# Reshaping a minibinder against a CheX-like domain

A methionine stands out on a beta strand of this target, with a pair of prolines just before the strand and a helix alongside. The target is a chemotaxis phosphatase CheX-like domain-containing protein from Eubacteriales, and the binder is a 64-residue miniprotein. Every structure and outcome here is a computed prediction, with no binding experiment behind it.

Target sequence: MNNKYINGFIQAIATVFESFSGRRINCRQVNCISKNNCANDILVMIGLIGDVNGSFYMSMNAEIGQQLASELLGGIEINEVDELVASAVSELCNMIIGNACSAISSDSVHVDITPPTVMLGEQAEYNDENTFYNIPVELEQLGIIDFDLNLKTA

Starting binder: MKKVKLYIPYKSLKELILAIEHFLKEFYGTSDISLFTIEVKEYYIYVPPKDPSLYEDVKIRPKN

Structure prediction before any mutation:
């Protein structure tokens, strides 16, 4: 896997959270794992198609998802993980992937994305043939969001 | 029989199919939609401060 894409994703994550909520991020390590079983309450997945292929995942616990949804929706109270939370986290994930893909794309590199797919609550296990870069990101005063990447050059 | 509930904001049928195929490949090892029963519901979700998104509540389960 090409590490130059990882730094682009980390920078995109930082840019979006600083712009969206003024939160700074801290990423201390990047892990390489051969299997990803998500234990978090919320999982967002985006597929990448083109000269770079693969998957981008964002996962978080319910409390973090509710807080982010509340902030996106103007501070309304969010009491459960529902369609409003799904809408909020998918928009956030779209902003991150859009930023990251702008950094990856060039005259000779073209990448399309799928719409986000959000799973709330019970989640299926990933296909265990995949190898992922796991990026745990600590957001200032909120907690940790896990990002997982499986990217290949076509 | 276990159902997986997905929320997918899409702008076209092509986008929805791409998202479903990608999910099936990642979680079931196949992008063949015909192996699954798929129920699609439509949502309209207002998402301030950005433009509203259209979301579909998609339920997927193996046919067997």
């Amino acid at each position: 896997m090409n590490n130059k894409y990882i730094n682009g994703f980390i920078q995109a994550i930082a840019t979006v959270f600083e712009s969206f909520s003024g939160r700074r991020i801290n990423c201390r390590q990047v892990n390489c794992i051969s299997k990803n079983n998500c234990a978090n309450d919320i999982l967002v997945m985006i597929g990448l198609i083109g000269d770079v292929n693969g998957s981008f995942y964002m996962s978080m616990n319910a409390e973090i998802g509710q807080q982010l949804a509340s902030e996106l929706l103007g501070g309304i109270e969010i009491n459960e993980v529902d369609e409003l939370v799904a809408s909020a986290v998918s928009e956030l994930c779209n902003m991150i992937i859009g930023n990251a893909c702008s950094a990856i794309s060039s005259d000779s590199v073209h990448v399309d994305i799928t719409p986000p797919t959000v799973m709330l609550g019970e989640q299926a296990e990933y296909n265990d043939e995949n190898t992922f870069y796991n990026i745990p990101v600590e957001l200032e005063q909120l907690g940790i969001i896990d990002f997982d990447l499986n990217l290949k050059t076509a | 029989m276990k159902k997986v509930k997905l929320y997918i904001p899409y702008k076209s049928l092509k986008e929805l199919i791409l998202a479903i195929e990608h999910f099936l490949k990642e979680f079931y090892g196949t992008s063949d939609i015909s192996l699954f029963t798929i129920e699609v519901k439509e949502y309209y979700i207002y998402v301030p401060p950005k433009d509203p998104s259209l979301y579909e509540d998609v339920k997927i389960r193996p046919k067997n």

Each mutant is built from, and compared with, the best design so far, called the reference. Replacements are always in the binder.

## 1. Glu15 and Glu26

Isoleucine goes in place of Glu15, which rests on target Pro115, and proline in place of Glu26, which hydrogen-bonds to target Ser55, Tyr57 and the Asn127 backbone. Computed binding goes down sharply, and no reliable pose emerges. Proline is the likelier cause, since it lacks the carboxylate and tends to disrupt a helix.

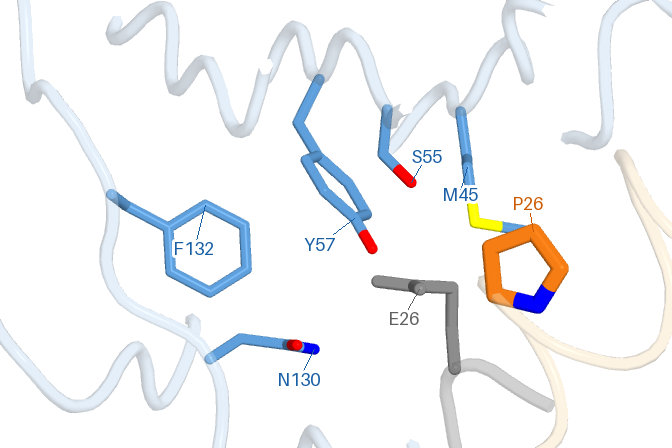
Proline in place of Glu26, overlaid on the earlier pose near target Met45, Ser55 and Tyr57, with the old side chain gray, the new one orange and target residues blue. These views use one predicted model apiece and draw its polar contacts as dashes; a bond that most other predictions lack is treated as absent in the text.

## 2. Pro9 and Glu15

This mutant has tyrosine in place of Pro9 and glutamine in place of Glu15, which touch target Pro116 and Pro115 respectively. Predicted binding is about level, so the reference stays. Gln15 keeps its contact, while Tyr9 also reaches target Ala86, Ser87, Ser90 and Val118. There seems to be room for a ring, but more contact does not guarantee improvement.

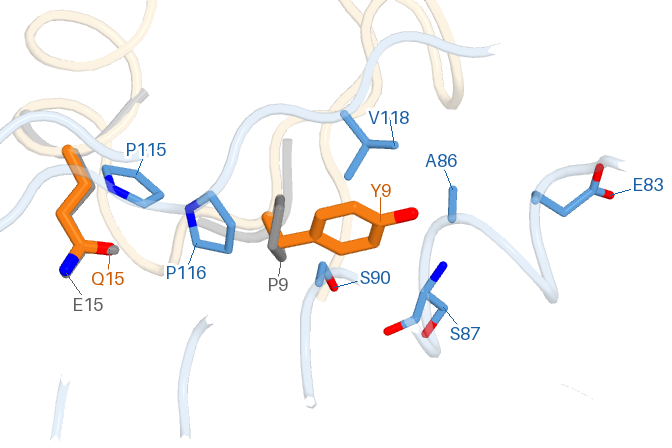
Tyrosine in place of Pro9 and glutamine in place of Glu15, near target Ser87, Pro115 and Pro116.

## 3. Glu26 and Phe27

Arginine is tried in place of the hydrogen-bonding Glu26, and alanine in place of Phe27, whose ring lies against target Met45, Tyr57, Met119 and Ala124 through Tyr126. The mutant underperforms in silico and has no trustworthy pose. Either the charge reversal or the loss of a broad hydrophobic contact could be responsible.

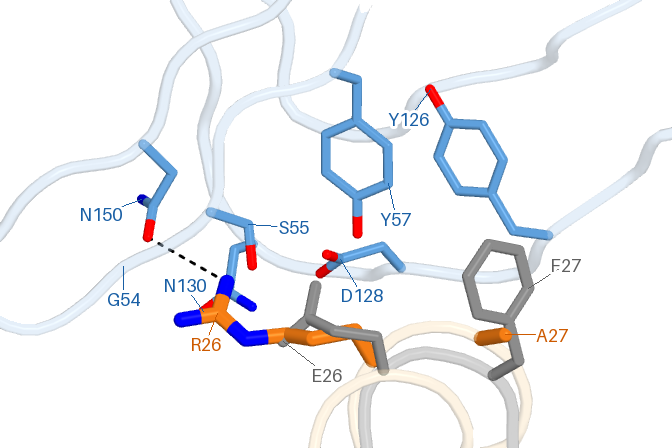
Arginine in place of Glu26 and alanine in place of Phe27, near target Ser55, Tyr57 and Tyr126.

## 4. Leu6 and Val47

Proline in place of Leu6 comes with isoleucine in place of Val47. The leucine sits on target Thr117 and Met119, the valine on target Leu72. The predicted effect is strongly negative, leaving the pose uncertain. Proline may distort the first binder strand, where neighboring Tyr7 pairs with the backbone of target Val118.

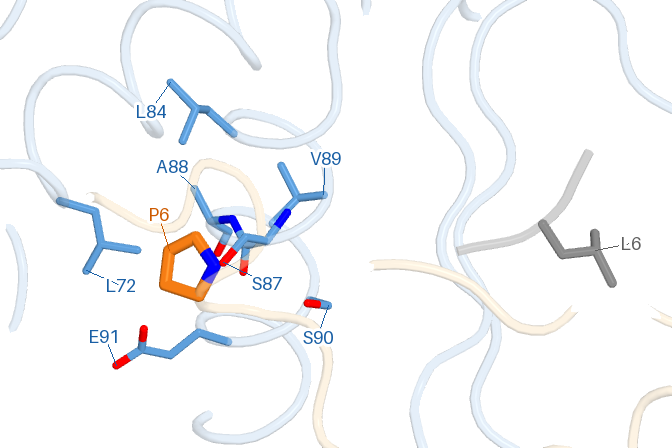
The mutant with proline in place of Leu6, overlaid on the earlier pose, with target Leu72, Leu84 and Ser87 drawn.

## 5. Phe23 and Lys50

Here isoleucine stands in place of Phe23, which contacts target Met45 and Met119, and alanine in place of Lys50, which meets target Glu91. This is a poorer predicted binder, without a dependable pose. Aromatic rings pack well against methionine, and isoleucine may not span both partners, although removing the lysine could also matter.

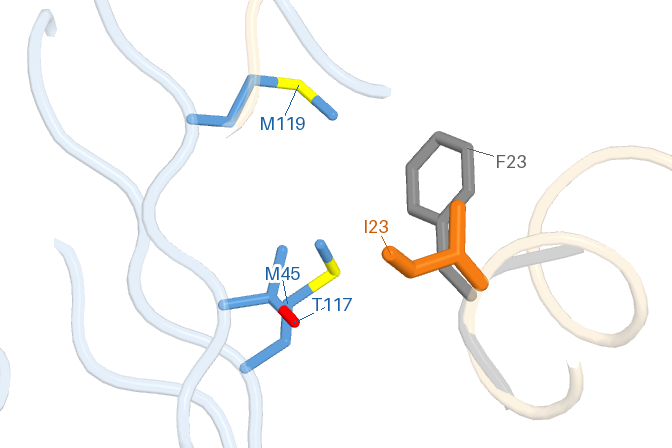
Isoleucine in place of Phe23, near target Met45, Thr117 and Met119.

## 6. Tyr7 and Phe23

Isoleucine in place of Phe23 returns, now with phenylalanine in place of Tyr7, which touches target Glu83, Ala86, Val118 and Leu120. Computed binding goes down, and the binder cannot be placed reliably. Sharing Ile23 with the previous mutant casts suspicion on that replacement and leaves the value of the tyrosine hydroxyl unresolved.

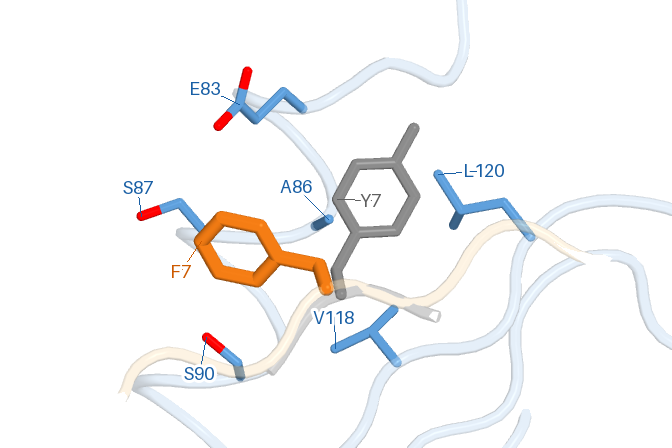
Phenylalanine in place of Tyr7, near target Glu83, Ala86, Val118 and Leu120.

## 7. Ile45 and Val47

The third binder strand receives phenylalanine in place of Ile45, which touches target Glu83 and Ser87, and isoleucine in place of Val47, which touches target Leu72. Predicted binding hardly moves, and the reference stands. Phe45 meets target Leu84 and Ser87, and Ile47 adds target Leu73, Ser87 and Ala88, but Glu26 loses its bond to target Ser55. Ile47 is tolerated here, which points toward proline as the trouble in mutant 4.

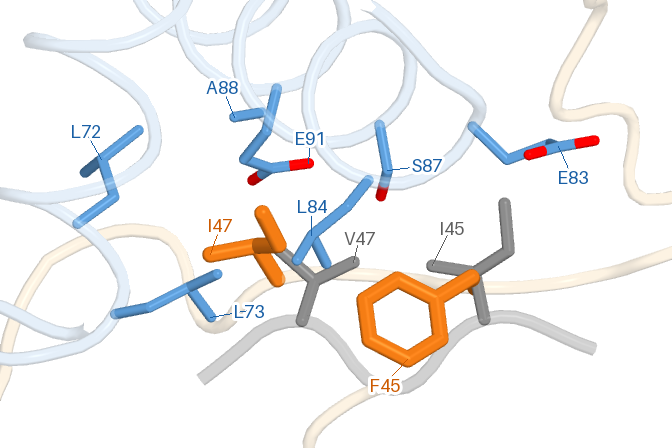
Phenylalanine in place of Ile45 and isoleucine in place of Val47, near target Leu72, Leu84 and Ser87.

## 8. Lys5, Leu6 and Phe23

Isoleucines go in place of Lys5 and Leu6, and tyrosine in place of Phe23. Lys5 only grazes the target, whereas the other two both lean on target Met119. The predicted effect is negative, with no convincing pose. A hydroxyl among methionines or altered branching at position 6 could each spoil the packing.

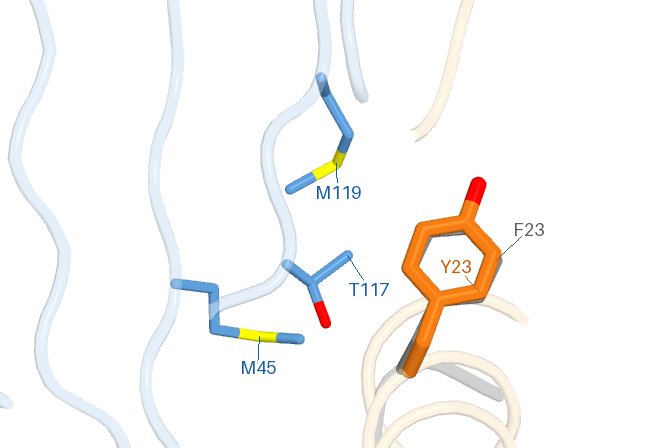
Tyrosine in place of Phe23, near target Met45, Thr117 and Met119.

## 9. Leu6 and Phe27

Threonine in place of Leu6 and valine in place of Phe27 change two residues that share target Met119. The mutant is a poorer predicted binder and finds no settled pose. Both new side chains are smaller and probably leave the hydrophobic patch underfilled.

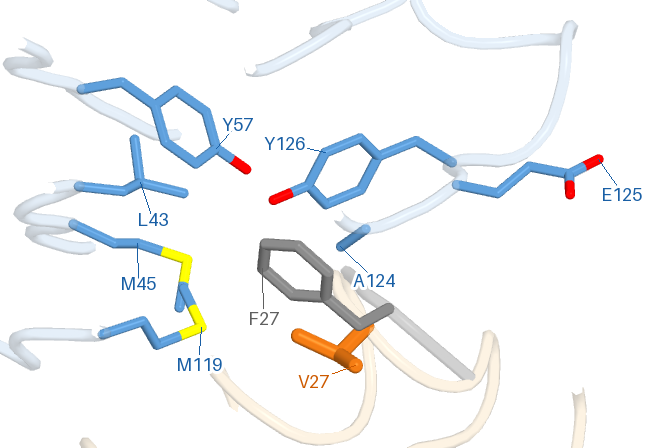
Valine in place of Phe27, near target Met45, Tyr57, Met119 and Tyr126.

## 10. Lys2, Tyr7 and Pro49

This mutant carries histidine in place of Lys2, glutamate in place of Tyr7 and arginine in place of Pro49. Lys2 and Pro49 brush target Glu122 and Leu72 respectively, while Tyr7 lies between the target's helix and strand. It underperforms in silico, and its pose is doubtful. Glu7 is a plausible cause, trading a ring for a negative charge near target Glu83.

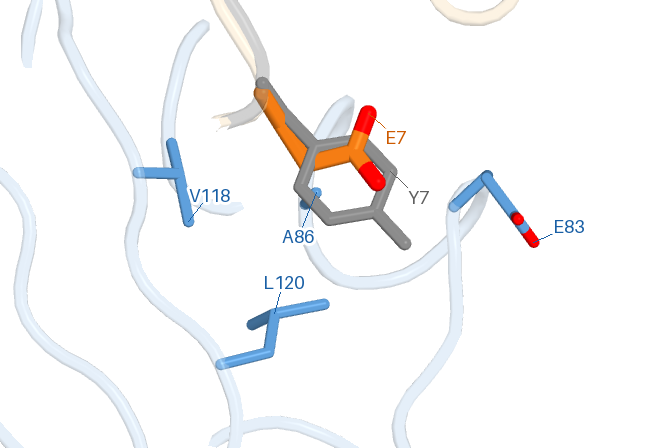
Glutamate in place of Tyr7, near target Glu83, Ala86, Val118 and Leu120.

## 11. Lys41 and Asp57

Glutamate goes in place of Lys41 and asparagine in place of Asp57, two loop residues with no lasting target contact. Computed binding goes up, and this mutant becomes the reference. Glu41 stays clear, and Asn57 just grazes target Glu83. Removing an acid near that glutamate may ease repulsion, though neither replacement is tested alone.

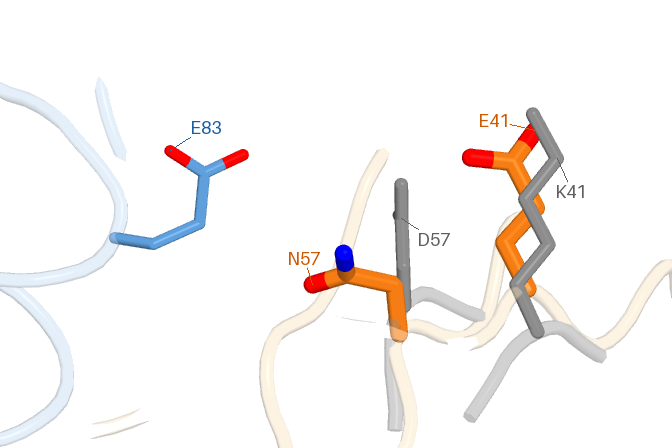
Glutamate in place of Lys41 and asparagine in place of Asp57, with target Glu83.

## 12. Tyr10, Ile20 and Ile60

Phenylalanine in place of Tyr10 accompanies valines in place of Ile20 and Ile60. Only Tyr10 touches the target, lightly, at Pro115. The predicted effect is positive, and all three are carried forward.

The pose shifts: Val60 meets target Ala124, Tyr44 hydrogen-bonds to the target Glu83 backbone, and Tyr7 exchanges target Glu83 and Leu120 for Ser87. Glu26 loses its backbone bond to target Asn127. Phe10 and Val20 make no steady contact, so the gain may come from how the whole binder sits.

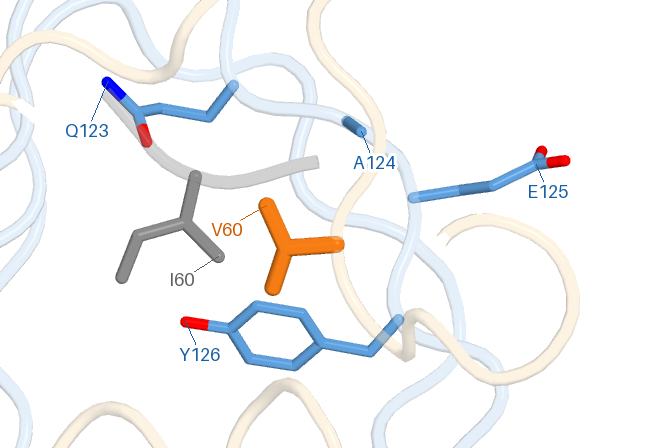
Valine in place of Ile60, with the old binder overlaid on the new pose, near target Gln123, Ala124 and Glu125.

## 13. Pro9 and Phe23

Glycine is tried in place of Pro9, which lies on target Pro116, with isoleucine in place of Phe23, the partner of target Met45 and Met119. The result is a far poorer predicted binder with no credible pose. Glycine may loosen the loop, compounding any packing lost at position 23.

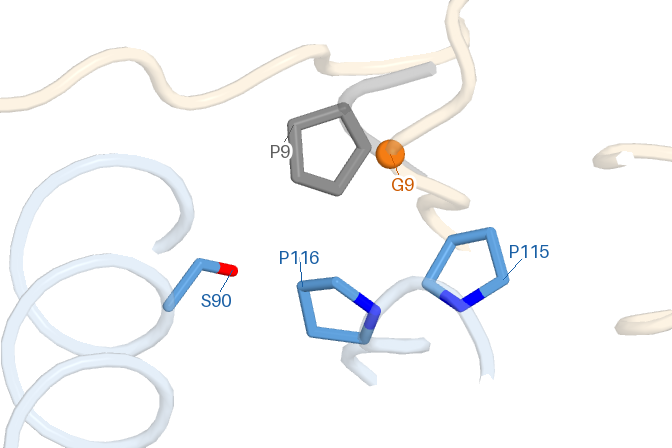
Glycine in place of Pro9, near target Ser90, Pro115 and Pro116.

## 14. Glu21, Ile33 and Asp51

The replacements are arginine in place of Glu21, valine in place of Ile33 and serine in place of Asp51, none of which steadily touches the target. Computed binding goes down. The new residues also stay clear, while Glu26 regains its bond to target Asn127 and Phe27 adds target Glu125. These contacts do not explain the decline.

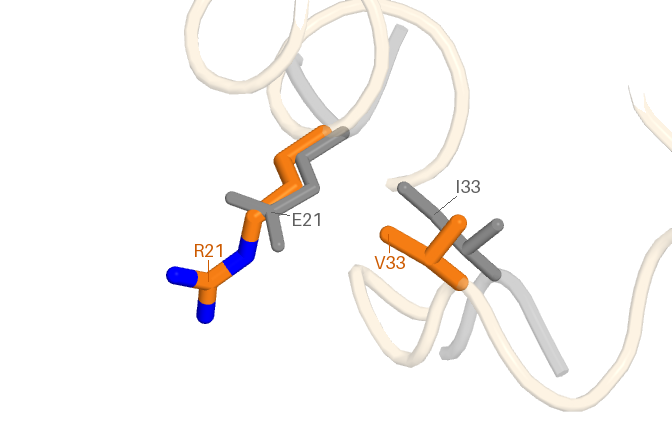
Arginine in place of Glu21 and valine in place of Ile33, with no target residue close enough to draw.

## 15. Lys2 and Pro48

Leucine goes in place of Lys2 and threonine in place of Pro48, both without stable target contacts. The mutant outperforms in silico and becomes the reference. Neither new residue engages the target, but Lys63 gains hydrogen bonds to the backbone of target Ala39 and Gly121. Threonine suits a strand better than proline, so an indirect effect through the fold is plausible.

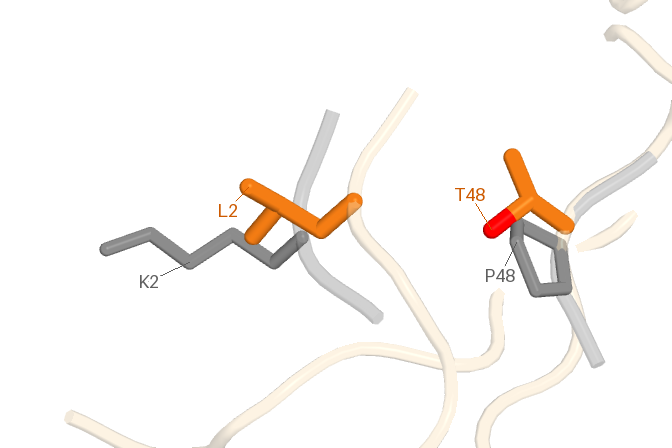
Leucine in place of Lys2 and threonine in place of Pro48, with no target residue close enough to draw.

## 16. Lys14 and Tyr44

Glutamate in place of Lys14, which has no regular target partner, joins leucine in place of Tyr44, which bonds to the target Glu83 backbone. The predicted effect is neutral, and neither is kept. Leu44 packs against that glutamate instead, suggesting that the hydrogen bond is dispensable.

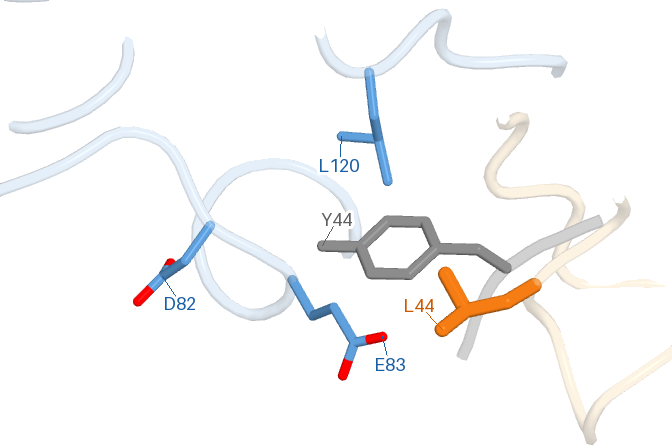
Leucine in place of Tyr44, near target Asp82, Glu83 and Leu120.

## 17. Ser34, Tyr44 and Asp51

Leucine in place of Tyr44 recurs, with glutamate in place of Ser34 and serine in place of Asp51, both off the interface. Computed binding holds about steady, as does the reference. Leu44 again lies against target Glu83. Lys5 gains a backbone bond to target Leu120 while Lys63 loses its bonds to target Ala39 and Gly121, changes that may offset each other.

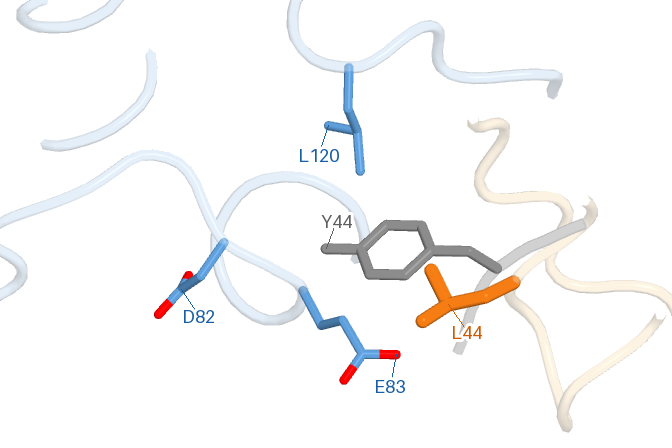
Leucine in place of Tyr44 in this mutant, beside target Asp82, Glu83 and Leu120.

## 18. Leu6 and Val58

Methionine stands in place of Leu6, which covers target Thr117 and Met119, and isoleucine in place of Val58, which has no steady contact. The mutant underperforms in silico. Met6 keeps Thr117 but loses Met119, and Ile58 adds no contact, hinting that leucine's shape matters beyond its hydrophobicity.

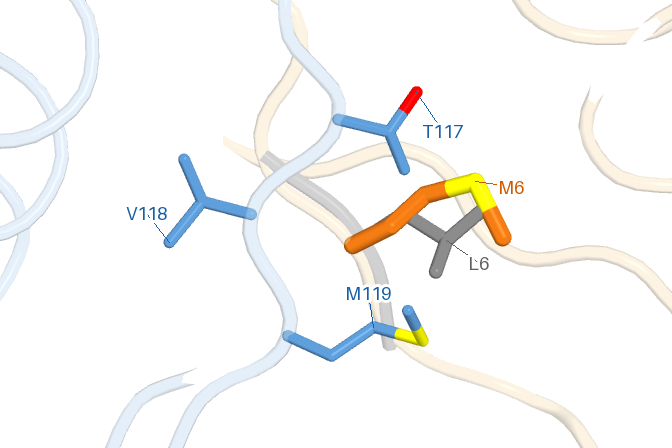
Methionine in place of Leu6, near target Thr117, Val118 and Met119.

## 19. Phe23 and Asn57

Methionine goes in place of Phe23, which bridges target Met45 and Met119, and proline in place of Asn57, now without a steady contact. The predicted effect is strongly negative, and no reliable pose remains. A flexible chain may substitute poorly for the flat ring, and proline may also strain the loop.

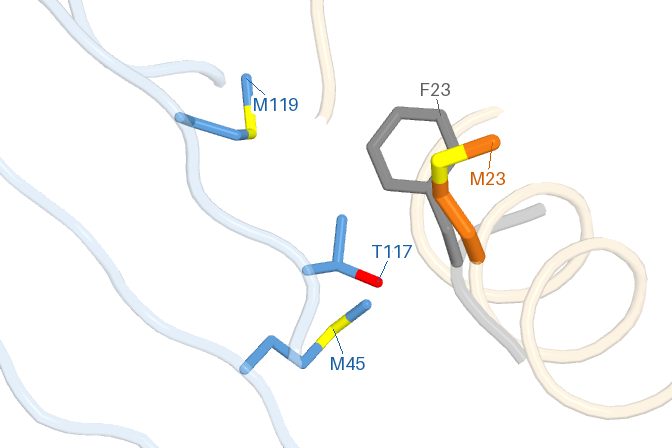
Methionine in place of Phe23, near target Met45, Thr117 and Met119.

## The resulting design

Mutant 15 is the best overall, a far better predicted binder than the starting design, with a confidently modelled interface. It carries Leu2, Phe10, Val20, Glu41, Thr48, Asn57 and Val60.

Final binder: MLKVKLYIPFKSLKELILAVEHFLKEFYGTSDISLFTIEVEEYYIYVTPKDPSLYENVKVRPKN

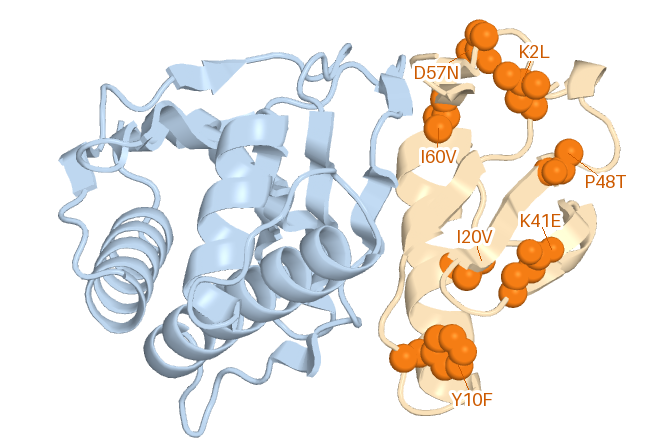
The whole final complex, with the target pale blue, the binder pale orange and side chains that differ from the start as orange spheres.

## What this target wants

The predictions favor a hydrophobic cluster over target Met45 and Met119, with leucine at binder position 6 and phenylalanines at 23 and 27. They also favor keeping Tyr7, whose backbone pairs with target Val118, and Glu26, which hydrogen-bonds to target Ser55 and Tyr57. Every mutant altering one of these five fares worse, although each carries other replacements too.

Around this core, binder His22 bonds to target Ser55, and Pro9, Glu15 and Ala19 cover target Pro115 and Pro116. The binder's last strand and tail run along target Gly121 to Glu125, with Lys59 and Lys63 forming salt bridges to target Glu125 and Asp41. Positively charged side chains appear to suit that acidic edge.

The models argue against shrinking the core side chains, introducing proline into the contacting helix or first strand, or placing an acid at position 7. Positions 44, 45 and 47 tolerate the hydrophobic alternatives tried, without predicted gain. The computed improvements come from leaving the core intact and adjusting residues with little or no initial target contact, though such changes do not always help.